# Side-chain replacements in a nanobody against a RES family NAD+ phosphorylase

The target was a RES family NAD+ phosphorylase from Acidobacteriaceae, or possibly one domain of it: MQVWRLCSQKYLSSAFSGIGGMYASRRWNEKGNLIVYTATSRALAAMEYFVNLEPNQAPNDLTMLEAHVPDAEVEQLDLSLLPRNWFEIDNRECQKIGTAWLKSRRSVGLKVPSVPIRGDWNVLLNPSHPDFKQVSITSQEPFFYDERMFRKR

The starting binder was a nanobody (VHH) of 121 residues: QVQLVESGGGLVQPGGSLRLSCAASGIFFHISSMGWYRQAPGKQRELVARSIFPNLIDYADSVKGRFTISRDNDKSTVYLQMNSLKPEDTAVYYCNIEGVDIEEPKLYDSWGQGTQVTVSS

Modelled complex:
């Protein structure tokens, strides 16, 4: 399958290292865990990045990365394991689920639901998985948000 | 602490070969992106080659086809094989960690002593 990740060009070299998870918790990881957040489309990657931007400025140094992950290495999260409020900002249960998946090393990737675009999927990647060597970046292209997305009103 | 130690430089005739080594410690080497840089007297430090995790390799146009970057994760070492050396390749060569997110704690802000490569006519 193909996955996408949007990042600043100056961080291209660490985009798939998962090193950010060592220093910060996110929705699906506790701090101290290597993890990569990717999306199942360019549009979703752009939206996931957008919701975390400072509201007053479009970045001009972004690159859209496309990567290949073997389908057999990607499992899907069983949504019955999620609490009813999983999409809320305080998501300790989501962090526990993602961290347990990382530590289990049962797959390279885990499809998880998106919050910004309900009904769409993100793919978590585990750089510590022995089969992560099968993940490959297949494309990198400059990315620009439409300036109308940053209009105040 | 990150420590980077370059070695393998020397004096070589044009058309000759050298292999540079960079031993790294204090990092997650297996997921790190590594680069080779060079600086000639009176010039700015420039990128020569980089290995971007997990699979990208990028070379400066001036060295494509002559230089090869590689790594050995078991030894935490990155290499630069330099073939068909030219006088313009004369510089001090450095390795470093590529593209660390500046919003993360600064774990990677150091350069080693470098290793001198001299290509004499």
């Amino acid at each position: 399958m193909q996955v996408w990740r949007l990042c600043s060009q100056k961080y291209l070299s660490s985009a798939f290292s998962g090193i950010g998870g060592m220093y910060a918790s996110r929705r699906w990881n506790e701090k101290g865990n290597l993890i990569v957040y990717t999306a199942t489309s360019r549009a979703l990657a752009a939206m996931e990045y957008f919701v975390n931007l400072e509201p007053n400025q479009a970045p001009n140094d972004l690159t859209m990365l496309e990567a290949h992950v073997p389908d057999a290495e990607v499992e899907q999260l069983d949504l019955s394991l999620l609490p009813r409020n999983w999409f809320e900002i305080d998501n300790r249960e989501c962090q526990k689920i993602g961290t347990a998946w990382l530590k289990s090393r049962r797959s390279v990737g885990l499809k998880v639901p998106s919050v910004p675009i309900r009904g769409d999927w993100n793919v978590l990647l585990n750089p510590s998985h022995p089969d992560f060597k099968q993940v490959s970046i297949t494309s990198q292209e400059p990315f620009f948000y439409d300036e109308r997305m940053f209009r105040k009103r | 602490q990150v420590q980077l130690v370059e070695s393998g430089g020397g004096l070589v005739q044009p058309g000759g070969s050298l292999r540079l080594s960079c031993a790294a410690s204090g990092i997650f080497f297996h997921i790190s992106s590594m680069g080779w840089y060079r600086q000639a007297p009176g010039k700015q430090r420039e990128l020569v080659a980089r290995s971007i995790f997990p699979n990208l390799i990028d070379y400066a146009d001036s060295v494509k086809g002559r230089f090869t970057i590689s790594r050995d994760n078991d030894k935490s070492t990155v290499y630069l094989q330099m073939n068909s050396l030219k006088p313009e390749d004369t510089a001090v060569y450095y390795c470093n960690i590529e593209g660390v997110d500046i919003e993360e704690p600064k774990l990677y802000d150091s350069w080693g002593q470098g290793t001198q490569v001299t290509v004499s006519s």

The site combined the target's loop and helix residues between K10 and R26 with L34 and a second stretch from P127 to Q140. Initially, the binder's CDR1 loop lay against target S13, S17, I19, M22 and L34, its CDR2 reached the hydrophobic side chains of F16, F132 and I137, and its CDR3 met Y11 and S14. Both chains are numbered sequentially, without an antibody numbering scheme.

All structures and effects described here came from structure prediction rather than measurement, and real binding may differ. Each step altered the best design so far, called the template.

## Step 1: F28I

Binder F28, in CDR1, rested against I19 and M22 of a target helix. Its replacement by isoleucine was predicted to improve binding, and the variant became the template. I28 made no persistent contact with the target at this stage, so the contacts did not explain the gain.

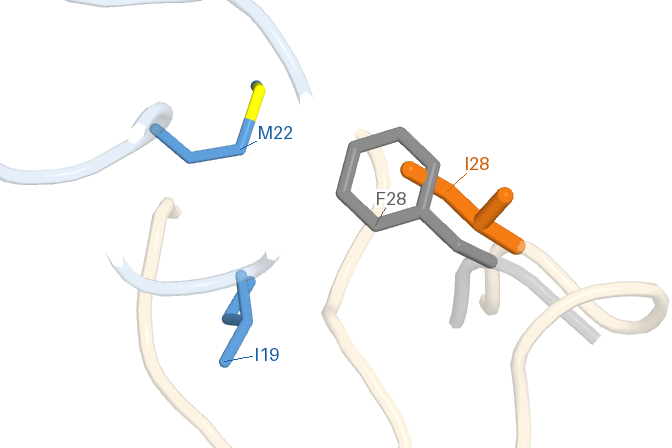
F28I beside target I19 and M22, with the old side chain in gray, the new one in orange and target residues in blue. The close-ups each come from a single predicted structure, whose polar contacts are dashed; the description keeps to bonds found in a majority of the models.

## Step 2: L56M

Methionine replaced the CDR2 residue L56, which touched target I137. The change was predicted to impair binding and was dropped. M56 kept that contact and also reached target L12, but the added reach may not have repaid the cost of ordering a more flexible side chain.

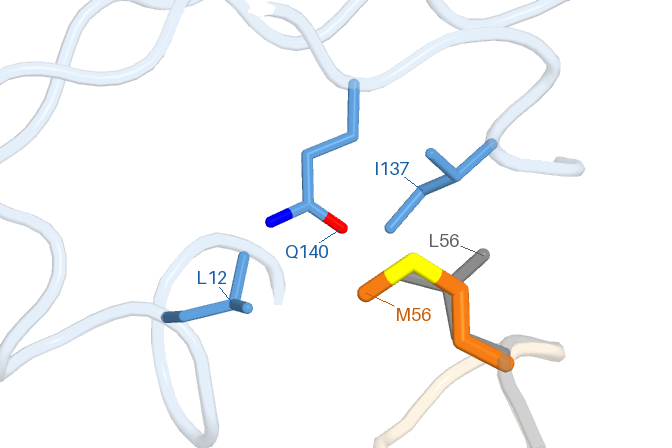
L56M with target L12, I137 and Q140.

## Step 3: V100Q and I102E

Two CDR3 residues changed together: V100, which lay against target I19, became glutamine, and I102, which had no lasting contact, became glutamate. The pair was predicted to boost binding, and both entered the template.

Q100 and E102 both met target Y11, and the backbone of Q100 hydrogen-bonded to S14. Nearby, binder D101 gained contact with target I19, and binder E103 with G20 and A24. A better seating of the whole loop was the likely cause, though neither replacement could be credited alone.

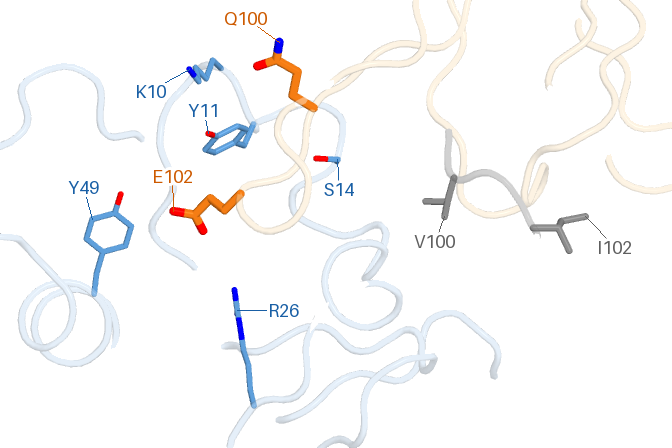
V100Q and I102E with target K10, Y11, S14, R26 and Y49, the old binder superposed on the new pose.

## Step 4: P54V and Q100V

Valine replaced both P54 in CDR2, which sat against target F16 and I137, and Q100 in CDR3, which engaged Y11 and S14. Together they were predicted to diminish binding greatly, and the template stood.

V100 preserved the contacts of glutamine, whereas V54 lost steady contact with the target. Binder F53 traded target S17 for V135 and I137, and binder H30 gained a hydrogen bond to the P127 backbone. Losing the proline ring may have unsettled CDR2, but its share of the effect was not isolated.

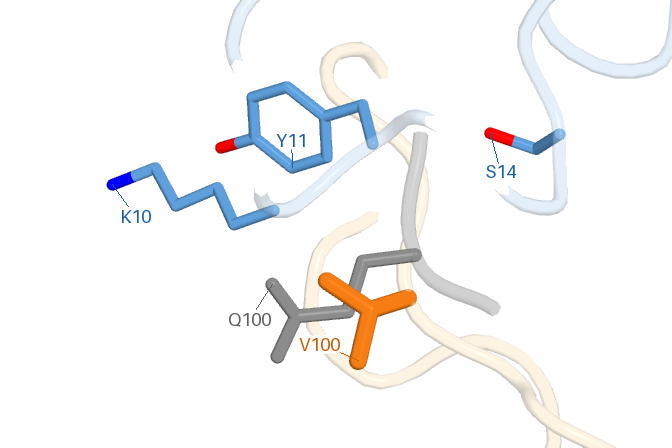
Q100V with target K10, Y11 and S14.

## Step 5: E103D

In CDR3, E103 touched target G20 and A24 and formed a salt bridge with R26. Shortening it to aspartate left predicted binding about the same, and the template kept glutamate. D103 made the same contacts, suggesting that a carboxylate could reach the arginine from either length of side chain.

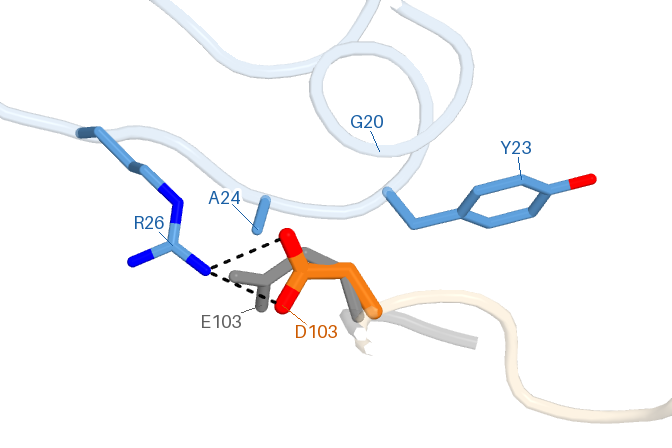
E103D with target G20, Y23, A24 and R26.

## Step 6: E102Y

Binder E102, which leaned on target Y11, was exchanged for tyrosine. This was predicted to impair binding, so glutamate stayed. Y102 still touched Y11, but the neighboring E103 lost target G20 and A24. The ring probably shifted the loop without adding a useful contact.

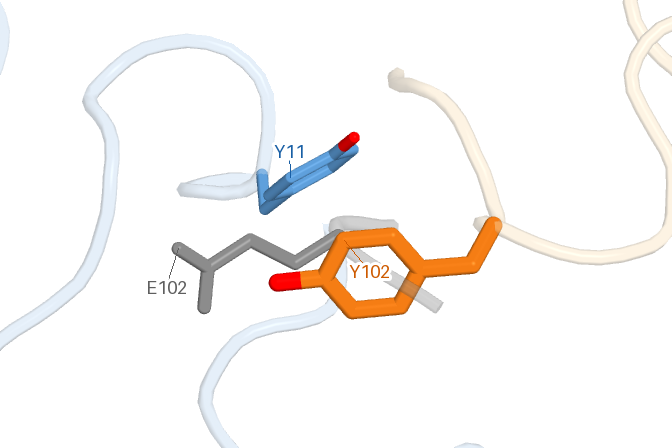
E102Y with target Y11, the old binder superposed on the new pose.

## Step 7: I31W and Q100S

Tryptophan replaced I31, a CDR1 residue set against target S17 and L34, while serine replaced binder Q100 beside Y11 and S14. The combination was predicted to impair binding severely and was discarded.

W31 added target I19 to the existing contacts, and S100 retained both the Y11 contact and the backbone hydrogen bond. The contacts therefore offered no clear explanation. Excess bulk at 31, the shorter side chain at 100, or both could have been responsible.

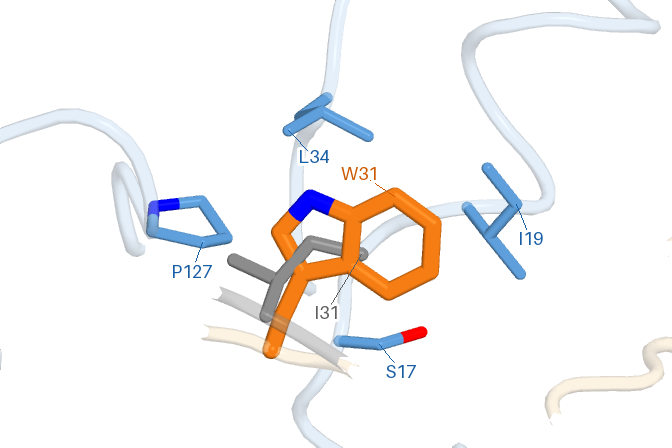
I31W with target S17, I19, L34 and P127.

## Step 8: E102L

Leucine took the place of binder E102 against target Y11. It was predicted to diminish binding and was not kept. As with tyrosine, the Y11 contact survived while binder E103 parted from G20 and A24. The same loss with an aromatic and an aliphatic residue suggested that glutamate helped position the loop, perhaps through attraction to target R26.

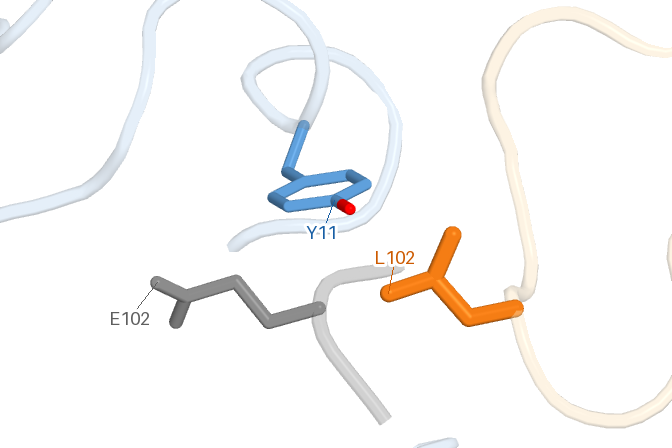
E102L with target Y11, the old binder superposed on the new pose.

## Step 9: I31Y

Binder I31, in contact with target S17 and L34, was changed to tyrosine. The replacement was predicted to impair binding, leaving the template as it was. Y31 held L34 but exchanged S17 for P127 and S128, and binder D101 gained contact with S14. The ring may have been too long for the space that isoleucine occupied.

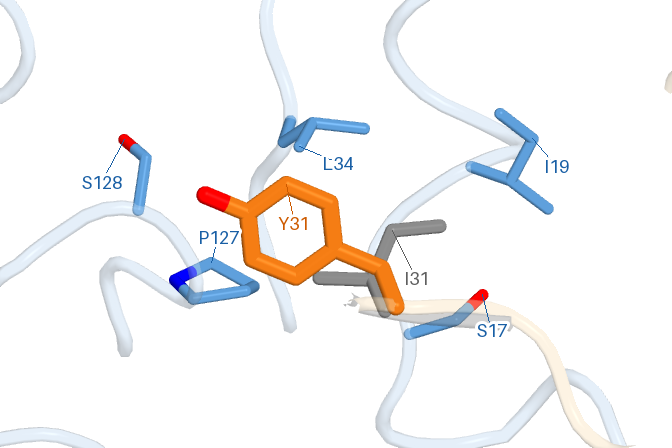
I31Y with target S17, I19, L34, P127 and S128.

## Step 10: F53Q

The ring of F53, in CDR2, nestled against target F16, S17 and F132. Glutamine here was predicted to diminish binding, and phenylalanine was retained. Q53 only grazed F16 and I137. Binder H30 gained a hydrogen bond to the P127 backbone and binder P54 reached V135, but these apparently could not offset the lost packing among aromatic rings.

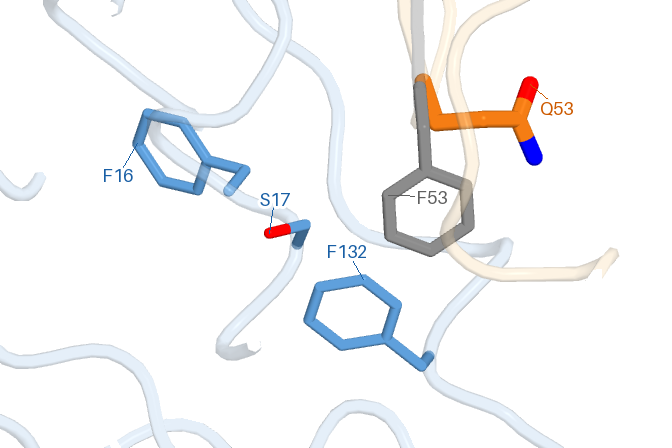
F53Q with target F16, S17 and F132.

## Step 11: I31P

Proline was substituted for binder I31 at its contact with target S17 and L34. It was predicted to impair binding and was set aside. P31 touched only P127, while binder H30 moved against I19 and L34 and binder E98 hydrogen-bonded to S13. Proline's constrained backbone probably rearranged CDR1, with histidine an inadequate stand-in on the hydrophobic surface.

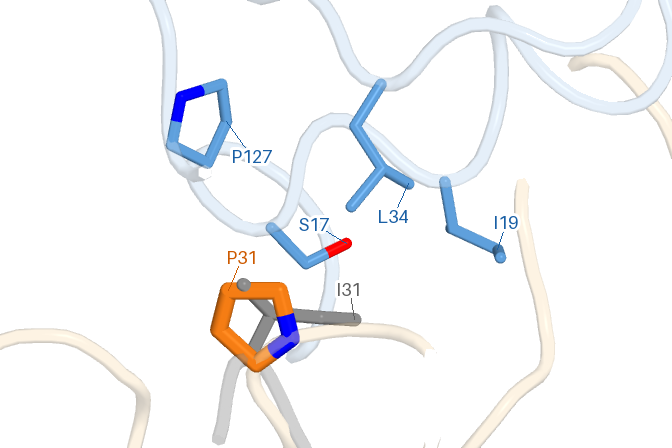
I31P with target S17, I19, L34 and P127.

## Step 12: S33P

In CDR1, S33 touched target S13 and hydrogen-bonded to its backbone. Replacement with proline was predicted to boost binding, and P33 was carried forward.

The hydrogen bond disappeared, but the ring stayed against S13. Elsewhere, binder H30 bonded to the P127 backbone, binder F53 reached P127, and binder D101 met S14. Proline may have fixed the backbone in a shape that suited the wider interface, outweighing a polar bond that water could also supply.

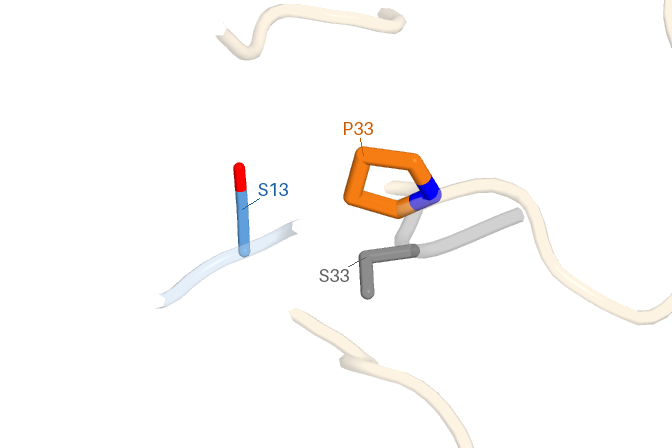
S33P with target S13.

## Step 13: I31D

In the new template, binder I31 lay against target S17, I19 and L34. Aspartate in its place was predicted to diminish binding sharply and was rejected. The variant could not be placed reliably on the target, so no contacts could be assigned. A plausible cause was the cost of stripping water from a charge beside I19 and L34.

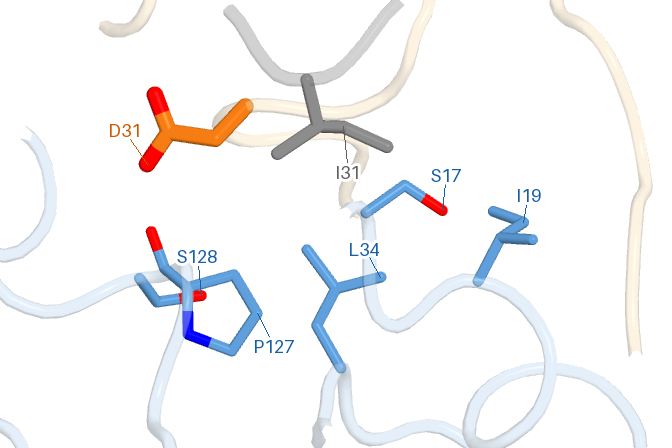
I31D with target S17, I19, L34, P127 and S128.

## Step 14: I31F

Phenylalanine was next put in place of binder I31, facing target S17, I19 and L34. This was predicted to impair binding greatly, and isoleucine remained. Again no trustworthy bound arrangement emerged. Hydrophobicity alone seemed insufficient: taken with the other replacements here, the result pointed to a need for isoleucine's compact, branched shape.

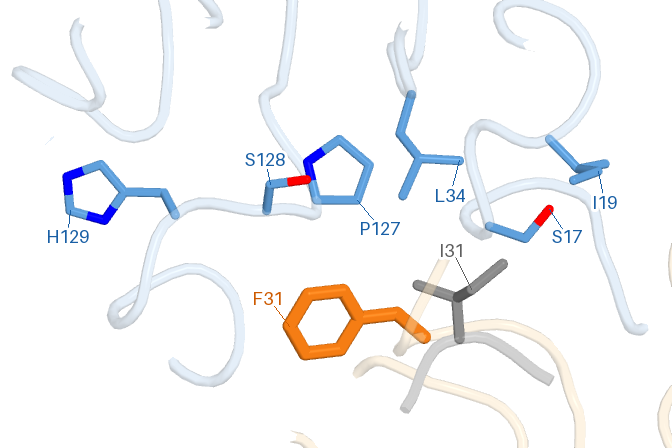
I31F with target S17, I19, L34, P127, S128 and H129.

## Step 15: L107F

The CDR3 residue L107 rested on I19 and Y23 of the target helix. Enlarging it to phenylalanine was predicted to diminish binding, so the template kept leucine. F107 merely brushed Y23, and binder D101 lost both its packing and its hydrogen bond with S14, although binder P54 gained V135. The flat ring probably fitted the helix poorly and disturbed the rest of CDR3.

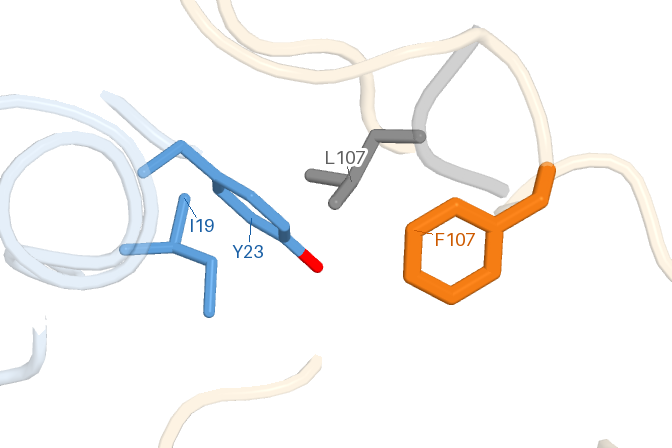
L107F with target I19 and Y23.

## Step 16: F53Y and N55S

In CDR2, tyrosine replaced F53, which touched target F16, S17, P127 and F132. Serine replaced N55, which lay along S136 and I137 and hydrogen-bonded to the I137 backbone. The two were predicted to impair binding markedly, and neither was adopted.

Y53 hydrogen-bonded to the P127 backbone and kept F132, but left F16 and S17. S55 kept S136 and the hydrogen bond while losing its packing against I137, and binder P54 gained V135. Polar bonds seemed a poor substitute for the lost packing, though the damage could not be apportioned between the replacements.

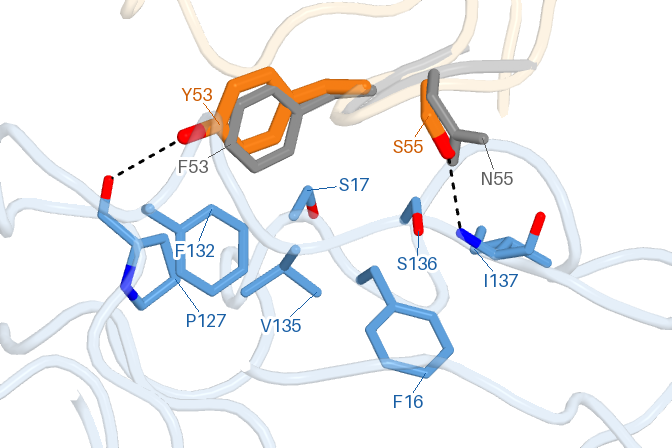
F53Y and N55S with target F16, S17, P127, F132, V135, S136 and I137.

## Step 17: N55Q and G99M

Binder N55, the partner of target S136 and I137, was lengthened to glutamine, and G99 in CDR3, which scarcely reached S13, became methionine. This pair was predicted to diminish binding and was not carried forward.

Q55 bonded to the backbone of K133 instead of I137, and M99 met S14 and I19. Meanwhile, binder P54 lost F16 and binder D101 lost its packing against S14. Either larger side chain could have displaced its neighbors.

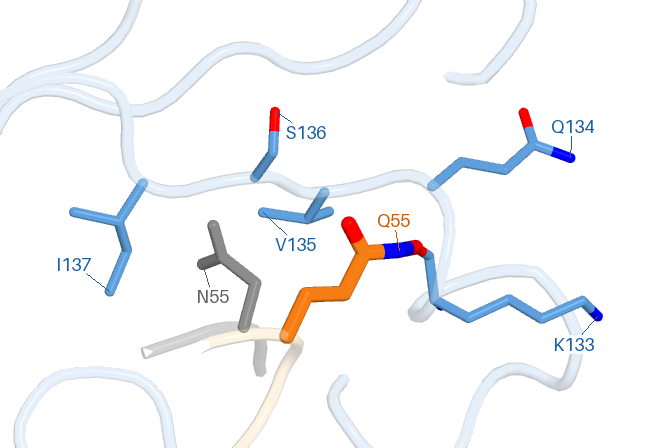
N55Q with target K133, Q134, V135, S136 and I137.

## Step 18: Q100L

Leucine replaced binder Q100, which touched target Y11 and hydrogen-bonded through its own backbone to S14. The change was predicted to impair binding, and glutamine stayed. L100 preserved both interactions and binder P54 gained V135, so the contacts did not account for the result. A polar side chain may simply have suited this location better.

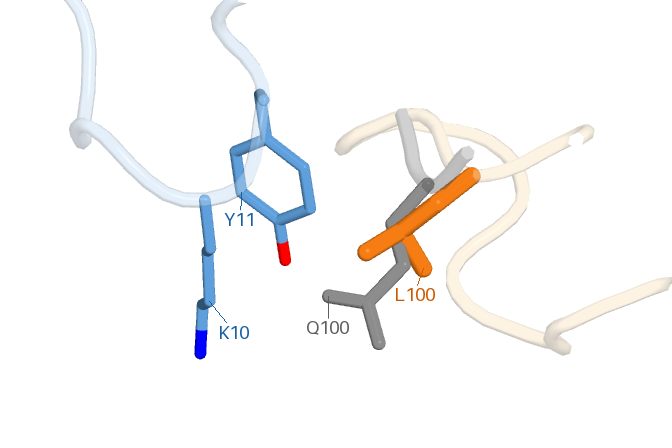
Q100L with target K10 and Y11.

## The resulting design

The best design overall carried F28I, S33P, V100Q and I102E: QVQLVESGGGLVQPGGSLRLSCAASGIIFHISPMGWYRQAPGKQRELVARSIFPNLIDYADSVKGRFTISRDNDKSTVYLQMNSLKPEDTAVYYCNIEGQDEEEPKLYDSWGQGTQVTVSS

Together these replacements were predicted to improve binding greatly over the starting nanobody, and the interface was modelled with confidence. In this complex, binder I28 touched target L34, binder E104 lay against Y23, and binder E102 joined E103 in forming salt bridges with R26.

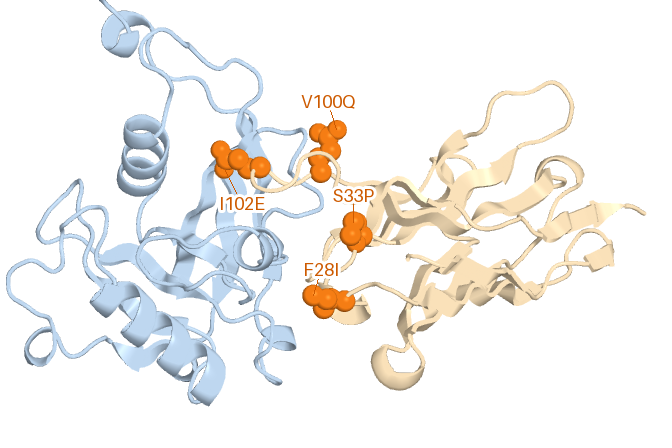
The whole final complex, with the target in pale blue, the binder in pale orange and the side chains that differ from the start as orange spheres.

## What the target wants from a binder

The predictions favored closely fitted nonpolar side chains at the hydrophobic parts of the site. These were isoleucine at binder position 31 against target S17, I19 and L34, phenylalanine at 53 against F16 and F132, and leucine at 107 against I19 and Y23. Leucine was also preferred to methionine at 56, isoleucine to phenylalanine at 28, and proline to serine at 33. Binder P54 and N55 held CDR2 against target I137 and appeared worth keeping, although each was changed only alongside another residue.

In CDR3, the predictions favored polar and acidic residues: glutamine at 100 beside target Y11, glutamate at 102, and either glutamate or aspartate at 103, with the acids facing R26.

The replacements to avoid were aromatic residues, aspartate or proline at 31, glutamine at 53, tyrosine or leucine at 102, and phenylalanine at 107. Added bulk or a new hydrogen bond did not in itself improve predicted binding, and a replacement was best judged by its effect on neighboring contacts as well as its own.